A surface that mixes phenylalanine rings with acidic side chains poses a double problem: a binder must shield the rings from water without burying carboxylates that lack a polar partner. The addiction module antidote protein from Alteromonadales presents such a site across its helices and loops, and the binder here is a 116-residue nanobody. The structures and binding effects below are presumably reasonable estimates from structure prediction, and none has been measured.

Target sequence: MTEQLTEFNPFEFMETQDEINAFLLECYQDEDPNTFVTALGQLVKLHGVSSVAEQAGLNRESMYKTFNGKTQPKWDTIVRVMKTLHVNMSFA

Starting nanobody: QLQLVESGGGLVQAGGSLRLSCTASGSSDYMGWFRQGPGKEREFVAYITIKTGSTYYADSVKGRFTISRDNAKNTLYLQMNSLKSEDTAVYYCAAMKISSTEFDVWGKGTRVTVSS

Predicted starting complex, target first:
């Protein structure tokens, strides 16, 4: 039997915005800044890339490039997506 | 290289309980349990974040199953209570790094059979 990777969206099973925000904060604290971008991309995917792009005032191609894991996106793009998805990270 | 070994599967009557164990040979950021019932696709059961211990469950097991970890033994547990025939499956331990979008390390599985 060929072992099959199972695609997994961690946000699918979270019930509250507080859980989402805490998970993203953990990703933000990782040494690799791409960790946060990848996690945010998973949240975008759960809500629908086209819908999030429209609400954030971004085109669809920019969204795919931002979250393909191969670029360093503009902060403006990240902030717009975070605001659209109600991401709020509490810093002590 | 990370390796995962499950144990604790067996035959149990409906309404009963069973505890699964998964011993890990290294570190990861998330560990979880998946299951595959007869003729079904593999489905998510529960996962735990290693750094904070936060736990998340599929709706079908909430209130009945508890995922936990013993950091000293590097062992993941799944306590399964109030078992139903629908819980019959091969249960897999899996691991993922925080920078990944996929569980890519898997155990060989342990079989759980719930008889009515």
């Amino acid at each position: 039997m060929t072992e099959q990777l199972t695609e997994f969206n961690p946000f699918e099973f979270m019930e509250t915005q507080d859980e989402i925000n805490a998970f993203l904060l953990e990703c933000y604290q990782d040494e690799d800044p791409n960790t946060f971008v990848t996690a945010l991309g998973q949240l975008v995917k759960l809500h629908g890339v086209s819908s999030v792009a429209e609400q954030a005032g971004l085109n669809r191609e920019s969204m795919y490039k931002t979250f393909n894991g191969k670029t360093q996106p503009k902060w403006d793009t990240i902030v717009r997506v975070m605001k659209t998805l109600h991401v709020n990270m509490s810093f002590a | 290289q990370l390796q995962l070994v499950e144990s604790g599967g067996g035959l149990v009557q409906a309404g009963g309980s069973l505890r699964l164990s998964c011993t890990a040979s290294g570190s990861s950021d998330y560990m979880g349990w998946f299951r595959q019932g007869p003729g079904k696709e593999r489905e998510f059961v529960a996962y735990i974040t290693i750094k904070t211990g936060s736990t998340y469950y599929a709706d079908s097991v909430k209130g009945r199953f508890t995922i936990s970890r013993d950091n000293a033994k590097n062992t993941l547990y799944l306590q399964m209570n109030s078992l139903k025939s629908e819980d019959t499956a091969v249960y897999y331990c899996a691991a993922m790094k925080i920078s990944s979008t996929e569980f890519d390390v898997w155990g060989k599985g342990t079989r759980v059979t719930v008889s009515s």

Numbering runs sequentially along each chain and follows no antibody scheme. Each candidate is made from, and compared with, the best design so far, called the incumbent.

## Candidate 1: I98S and S99K

Binder Ile98 lies against target Glu26, Cys27 and Thr35, while binder Ser99 grazes target Thr35 and Thr38. With I98S and S99K, the candidate ranks worse. No reliable pose emerges. Losing the hydrophobic side chain at 98 is a plausible cost, though the added lysine may contribute.

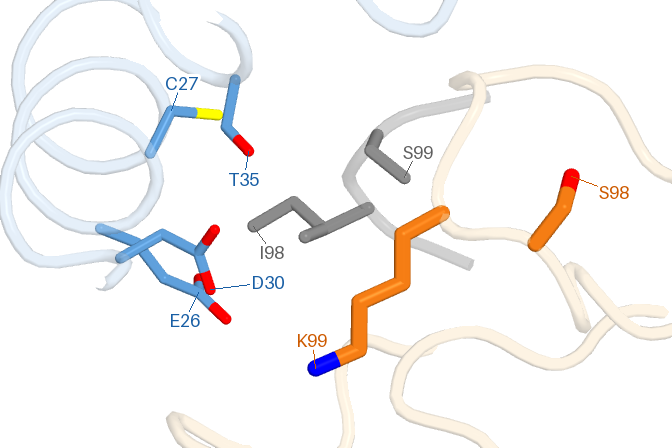
I98S and S99K are laid onto the incumbent's pose, with old side chains gray, new ones orange, and target Glu26, Cys27, Asp30 and Thr35 blue. Here and below, any dashes link polar atoms that lie close in one sampled model; the description keeps to bonds found in a majority of the models.

## Candidate 2: S99N and E102S

S99N enlarges the serine near target Thr35 and Thr38, and E102S shortens a glutamate that touches target Leu5. Predicted binding is essentially unchanged, and the starting design stays. Binder Asn99 rests on target Thr35 and binder Ser102 keeps the leucine contact, which suggests that the glutamate's charge adds little.

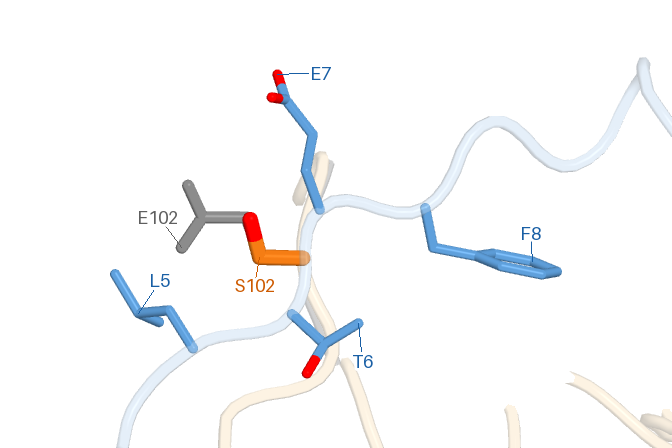
E102S is shown beside target Leu5, Thr6, Glu7 and Phe8.

## Candidate 3: I98D and F103L

I98D replaces the isoleucine against target Glu26, Cys27 and Thr35, while F103L replaces the ring on target Phe8. Predicted binding is reduced, and the binder cannot be placed with confidence. An aspartate near target Glu26 could be repelled, and leucine may cover Phe8 less well than an aromatic ring.

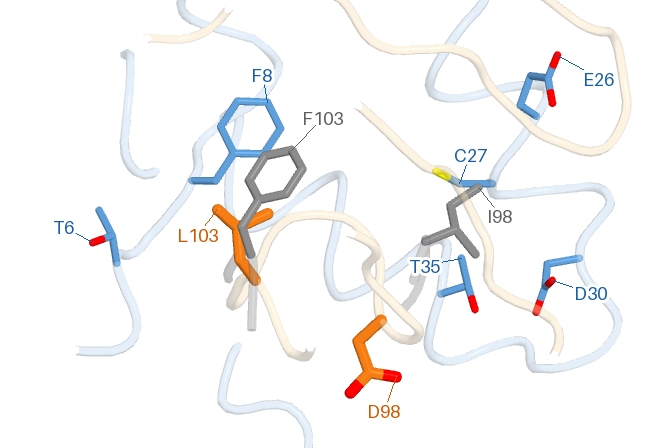
I98D and F103L appear with target Phe8, Glu26, Cys27 and Thr35.

## Candidate 4: T101Y and E102K

T101Y puts a ring in place of the threonine touching target Gln42, and E102K reverses the charge beside target Leu5. The candidate ranks about level with the incumbent and is not kept. Its pose is uncertain, so contacts cannot show whether the edits are neutral or offset each other.

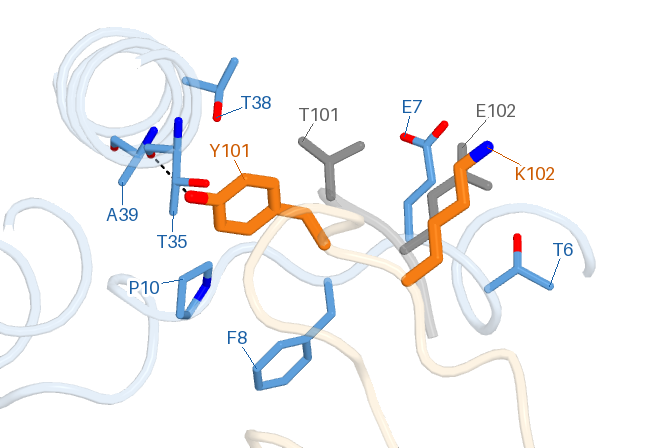
T101Y and E102K are drawn among target Glu7, Phe8, Pro10 and Thr38.

## Candidate 5: E102R

The single edit E102R changes the glutamate on target Leu5 to arginine. Predicted binding is improved, and this candidate becomes the incumbent. Binder Arg102 forms a salt bridge with target Glu7, a likely benefit of bringing a positive charge to an acidic loop. The pose also shifts: binder Tyr30 gains a hydrogen bond to target Glu26, while binder Phe44 and Tyr47 leave target Phe8.

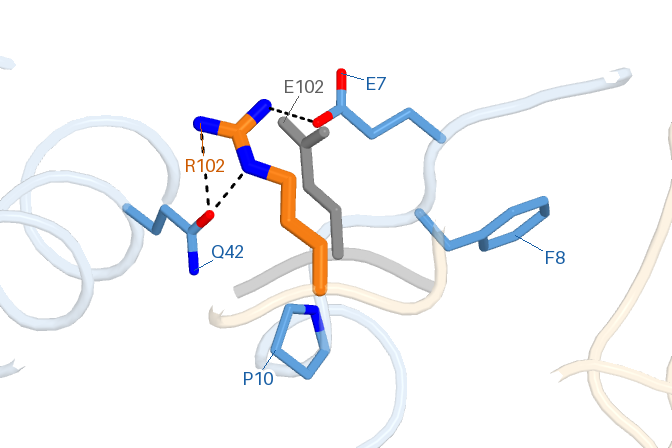
E102R is shown near target Glu7, Phe8, Pro10 and Gln42, with the old binder laid onto the new pose.

## Candidate 6: I98W and S99D

Binder Ile98 now contacts target Phe23, Glu26, Cys27 and Asp30, and binder Ser99 brushes target Asp30 and Thr35. After I98W and S99D, the design ranks far worse and has no dependable pose. Tryptophan may be too bulky against this helix, and the new aspartate may repel target Asp30.

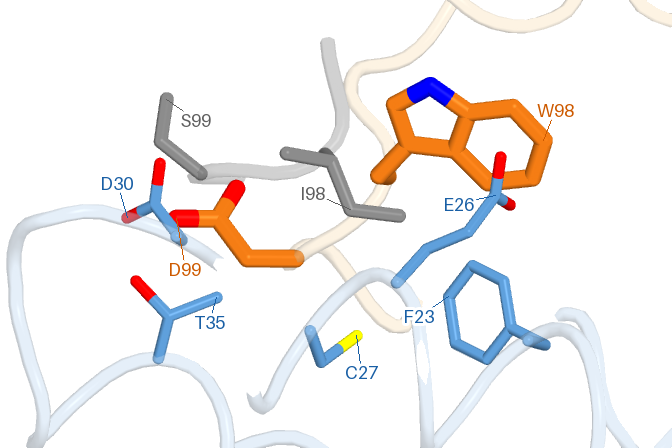
I98W and S99D are laid onto the incumbent's pose near target Phe23, Glu26, Cys27 and Asp30.

## Candidate 7: I98L and T101M

I98L reshapes the side chain on target Phe23, Glu26, Cys27 and Asp30. T101M replaces a threonine that touches target Thr35, Thr38 and Ala39 and hydrogen-bonds to Gln42. The pair ranks worse. In a shifted pose, binder Leu98 retains only target Phe23, and binder Met101 meets target Phe23, Thr38, Ala39 and Gln42 without hydrogen bonding. The methionine's packing probably does not repay the lost bonds and reduced contact at 98.

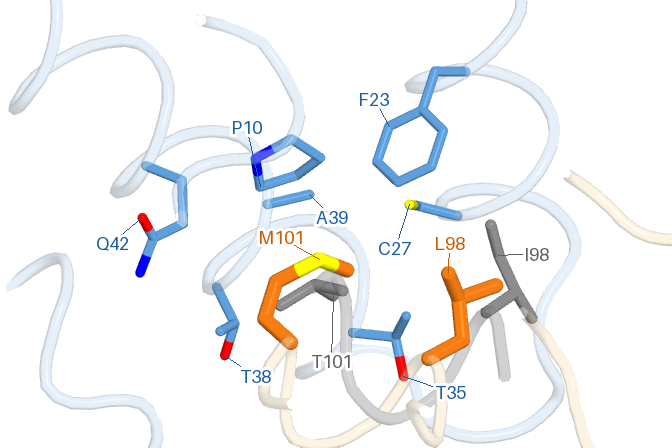
I98L and T101M appear with target Phe23, Cys27, Thr38 and Gln42.

## Candidate 8: D29N

D29N removes the charge from a binder aspartate that has no steady contact with the target. Predicted binding is sharply reduced, and the pose becomes uncertain. The contacts do not explain this, although the aspartate might support the shape of its own loop.

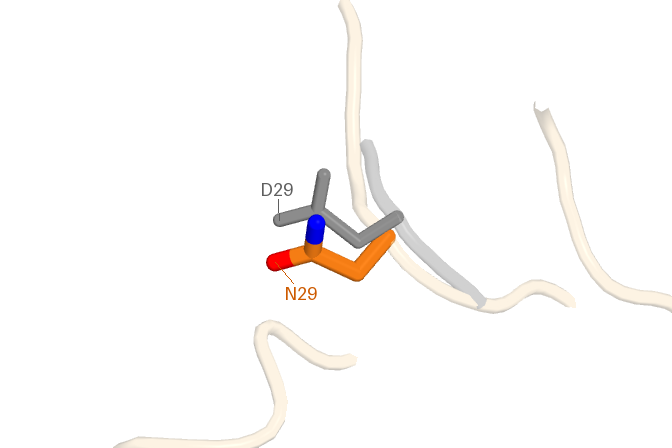
D29N is laid onto the incumbent's pose, with no target residue near enough to draw.

## Candidate 9: I98L and T101F

I98L again alters the contact with target Phe23, Glu26, Cys27 and Asp30, now with T101F at the threonine bonded to target Gln42. This candidate ranks worse. The binder shifts, leaving its Leu98 on target Thr35 alone. Binder Phe101 makes a backbone hydrogen bond with target Phe8 and packs broadly, including on Pro10 and Phe23, but loses the bonds to Gln42. The large ring may displace the leucine from its helix site.

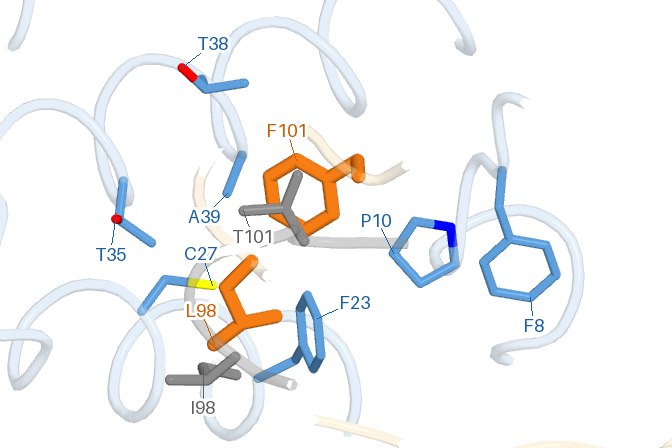
I98L and T101F are shown with target Phe8, Pro10, Phe23 and Thr35.

## Candidate 10: Y30D and F103H

Binder Tyr30 lies on target Phe23 and hydrogen-bonds to Glu26, while binder Phe103 touches target Phe13 and pairs with the backbone of Phe8. Y30D and F103H together greatly reduce predicted binding. No trustworthy pose results. Both edits make hydrophobic contacts more polar, and the aspartate would probably face target Glu26, but their effects cannot be separated.

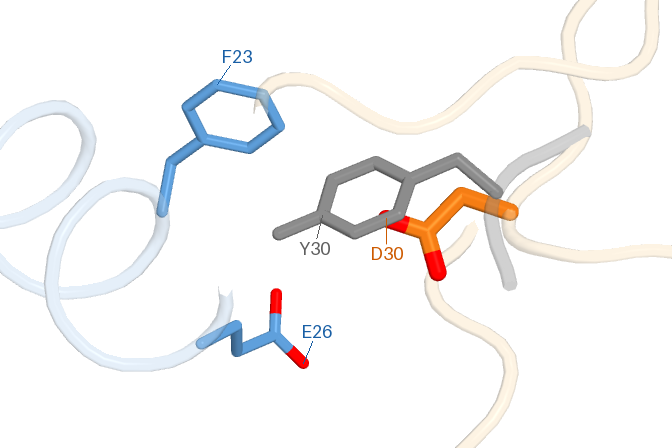
Y30D is laid onto the incumbent's pose beside target Phe23 and Glu26.

## Candidate 11: Y30I and I98L

Y30I replaces the tyrosine on target Phe23 and Glu26, and I98L changes the isoleucine that shares these partners and also reaches Cys27 and Asp30. The candidate ranks better, and both edits are carried forward. In a new pose, binder Ile30 touches target Phe23, binder Leu98 covers target Phe23, Glu26 and Cys27, and binder Phe44 and Tyr47 return to target Phe8. Aliphatic packing on the helix may allow a better fit at the loop. Since I98L also appears in two lower-ranked candidates, its value seems to depend on the accompanying edit.

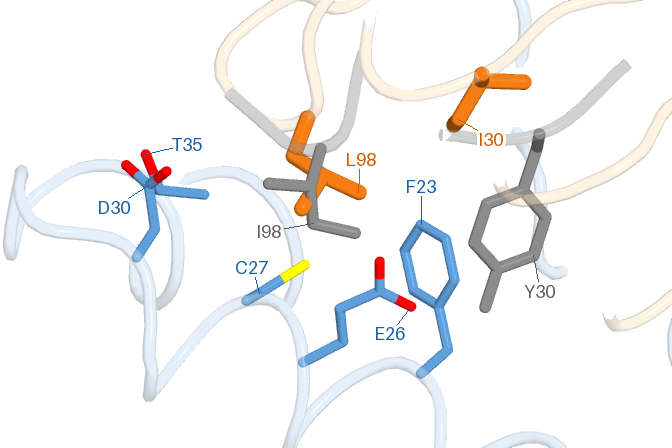
Y30I and I98L are drawn with target Phe23, Glu26, Cys27 and Asp30.

## Candidate 12: D29N

In the new incumbent, binder Asp29 sits near the like charge of target Asp30, and D29N makes it neutral. Predicted binding is reduced. Binder Asn29 has no steady partner, while binder Thr101 and Arg102 gain polar contacts with target Glu7. These apparently favorable changes leave the result unexplained. A second loss with the same edit suggests a structural role for the aspartate within the binder.

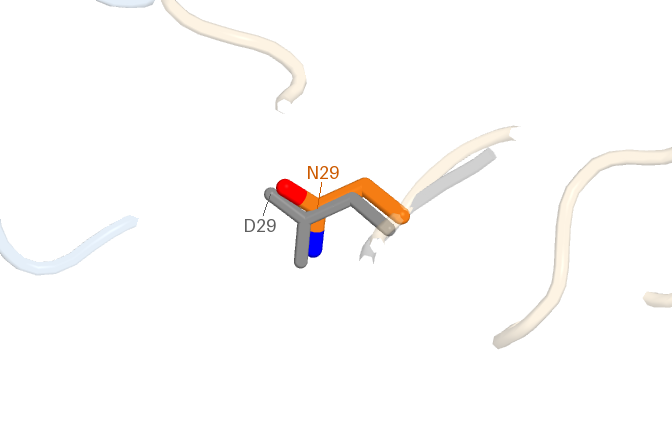
D29N is shown with no target residue close enough to include.

## Candidate 13: T101M and R102E

Binder Thr101 touches target Gln42 and pairs with the backbone of Phe8, while binder Arg102 rests on target Thr6. T101M with R102E ranks worse. The methionine lies on target Phe23, Thr38 and Ala39 without the backbone bond, and the glutamate finds no stable partner. The hold on the target loop probably loosens, perhaps partly through repulsion from its Glu7.

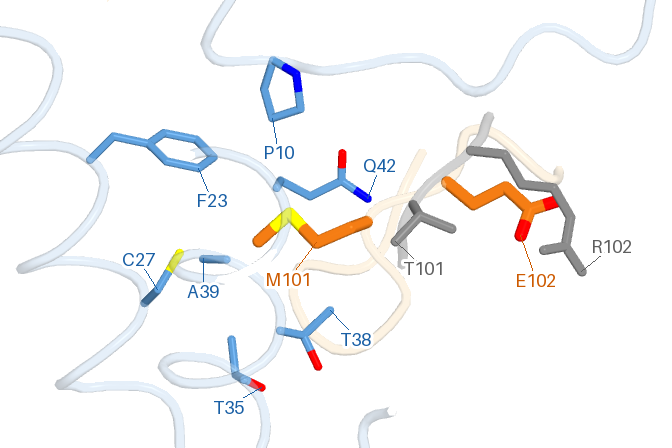
T101M and R102E appear with target Phe23, Thr38, Ala39 and Gln42.

## Candidate 14: Y47W and L98S

Y47W enlarges a ring that covers target Phe8, Pro10 and Phe13 and hydrogen-bonds to the Pro10 backbone. L98S shrinks the leucine on target Phe23, Glu26 and Cys27. The result is reduced predicted binding. Binder Trp47 keeps the packing partners but not the bond, and binder Ser98 only skims the target. Lost hydrophobic contact at 98 is a likely cause, consistent with candidate 1, though neither candidate isolates it.

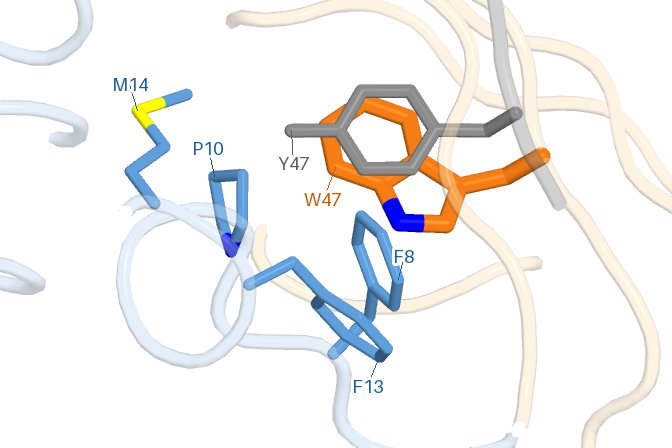
Y47W is shown against target Phe8, Pro10, Phe13 and Met14.

## Candidate 15: L98F and T101N

L98F replaces the leucine on target Phe23, Glu26 and Cys27, and T101N replaces the threonine at target Phe8 and Gln42. The design ranks worse. Binder Phe98 keeps those helix contacts and adds target Thr35, which binder Ser99 loses. Binder Asn101 retains the backbone bond and trades target Gln42 for a hydrogen bond to Glu7. These exchanges offer no clear reason for the decline.

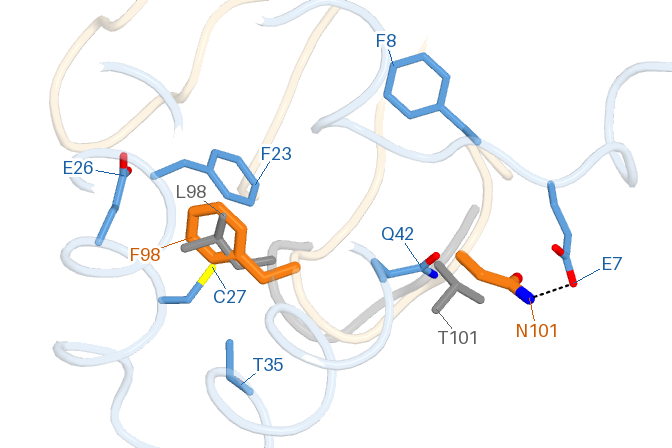
L98F and T101N are drawn with target Glu7, Phe8, Phe23, Glu26 and Thr35.

## Candidate 16: Y47L and T49G

Y47L removes the tyrosine that spans target Phe8, Pro10 and Phe13, and T49G removes a side chain touching target Phe23. Predicted binding is greatly reduced, with no convincing pose. The edits probably strip packing from both aromatic patches, and glycine may also loosen the binder's strand.

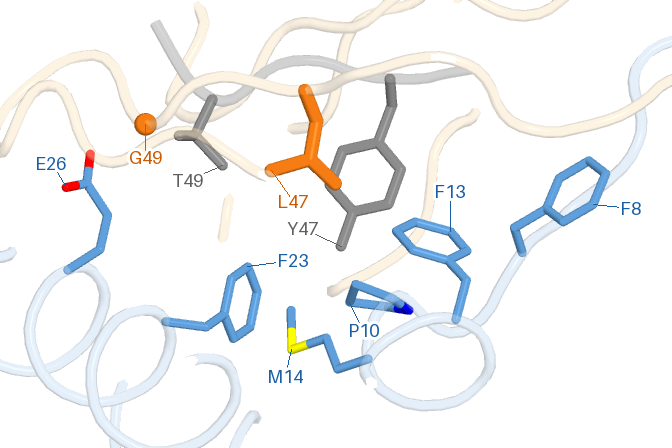
Y47L and T49G appear with target Phe8, Pro10, Phe13 and Phe23.

## Candidate 17: T52S and Y56L

T52S trims a threonine hydrogen-bonded to target Glu26, and Y56L replaces the ring on target Phe13, Met14 and Glu19. This candidate ranks better and becomes the incumbent. Binder Ser52 keeps the bond, while binder Leu56 lies on target Pro10, Phe13 and Met14. Elsewhere, binder Thr101 gains a bond to target Glu7, binder Ile30 and Thr49 leave target Phe23, and binder Tyr47 loses its bond to target Pro10. Leucine may suit its wholly nonpolar patch, although either edit could be responsible.

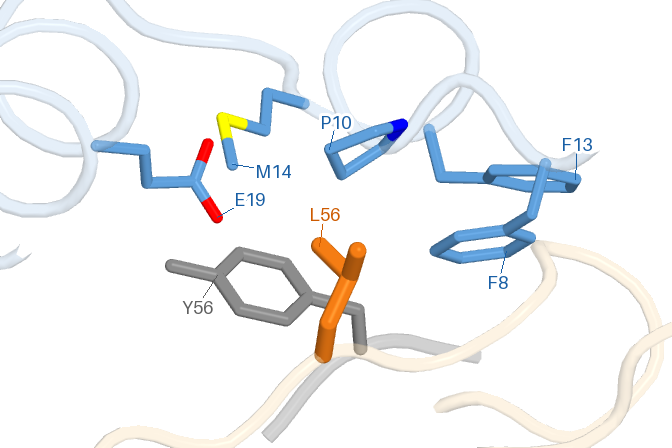
Y56L is shown with target Pro10, Phe13, Met14 and Glu19.

## The final design and what the target favors

Candidate 17 is the best design overall and ranks far better than the start. It carries Y30I, T52S, Y56L, I98L and E102R.

Final nanobody: QLQLVESGGGLVQAGGSLRLSCTASGSSDIMGWFRQGPGKEREFVAYITIKSGSTLYADSVKGRFTISRDNAKNTLYLQMNSLKSEDTAVYYCAAMKLSSTRFDVWGKGTRVTVSS

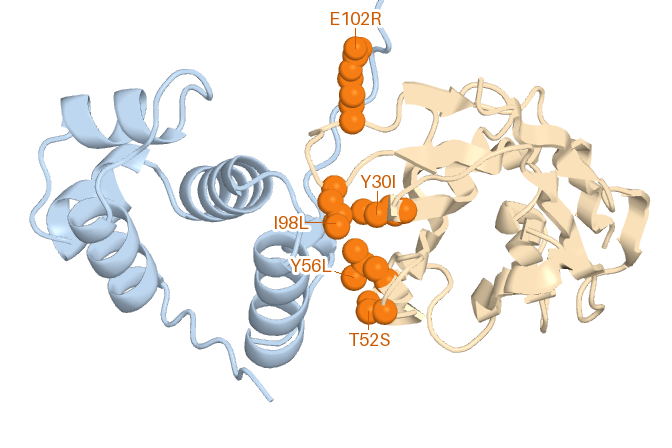
The whole final complex has the target in pale blue, the binder in pale orange, and side chains that differ from the start as orange spheres.

The predictions favor hydrophobic cover over target Phe8, Pro10, Phe13 and Met14, supplied by binder rings Phe44, Tyr47 and Phe103 together with Leu56. On the helix bearing target Phe23 and Glu26, they favor a medium aliphatic side chain, leucine or isoleucine, at binder position 98. Small hydroxyl residues suit the polar edges: binder Thr49 and Ser52 bond to target Glu26, and binder Thr101 bonds to target Glu7 and the Phe8 backbone. Binder Lys62 adds a salt bridge with target Glu15.

Arginine is favored over glutamate at binder position 102, although its salt bridge is absent from the final pose. Aspartate is favored over asparagine at 29, even beside a like charge.

The predictions argue against small polar, acidic or aromatic residues at binder position 98, new acids at 30 or 99, and loss of the hydrophobic rings at 47 and 103, and they show no gain from bulk at 101. These cautions come from paired edits, so they are firmest where several candidates agree, as at 98.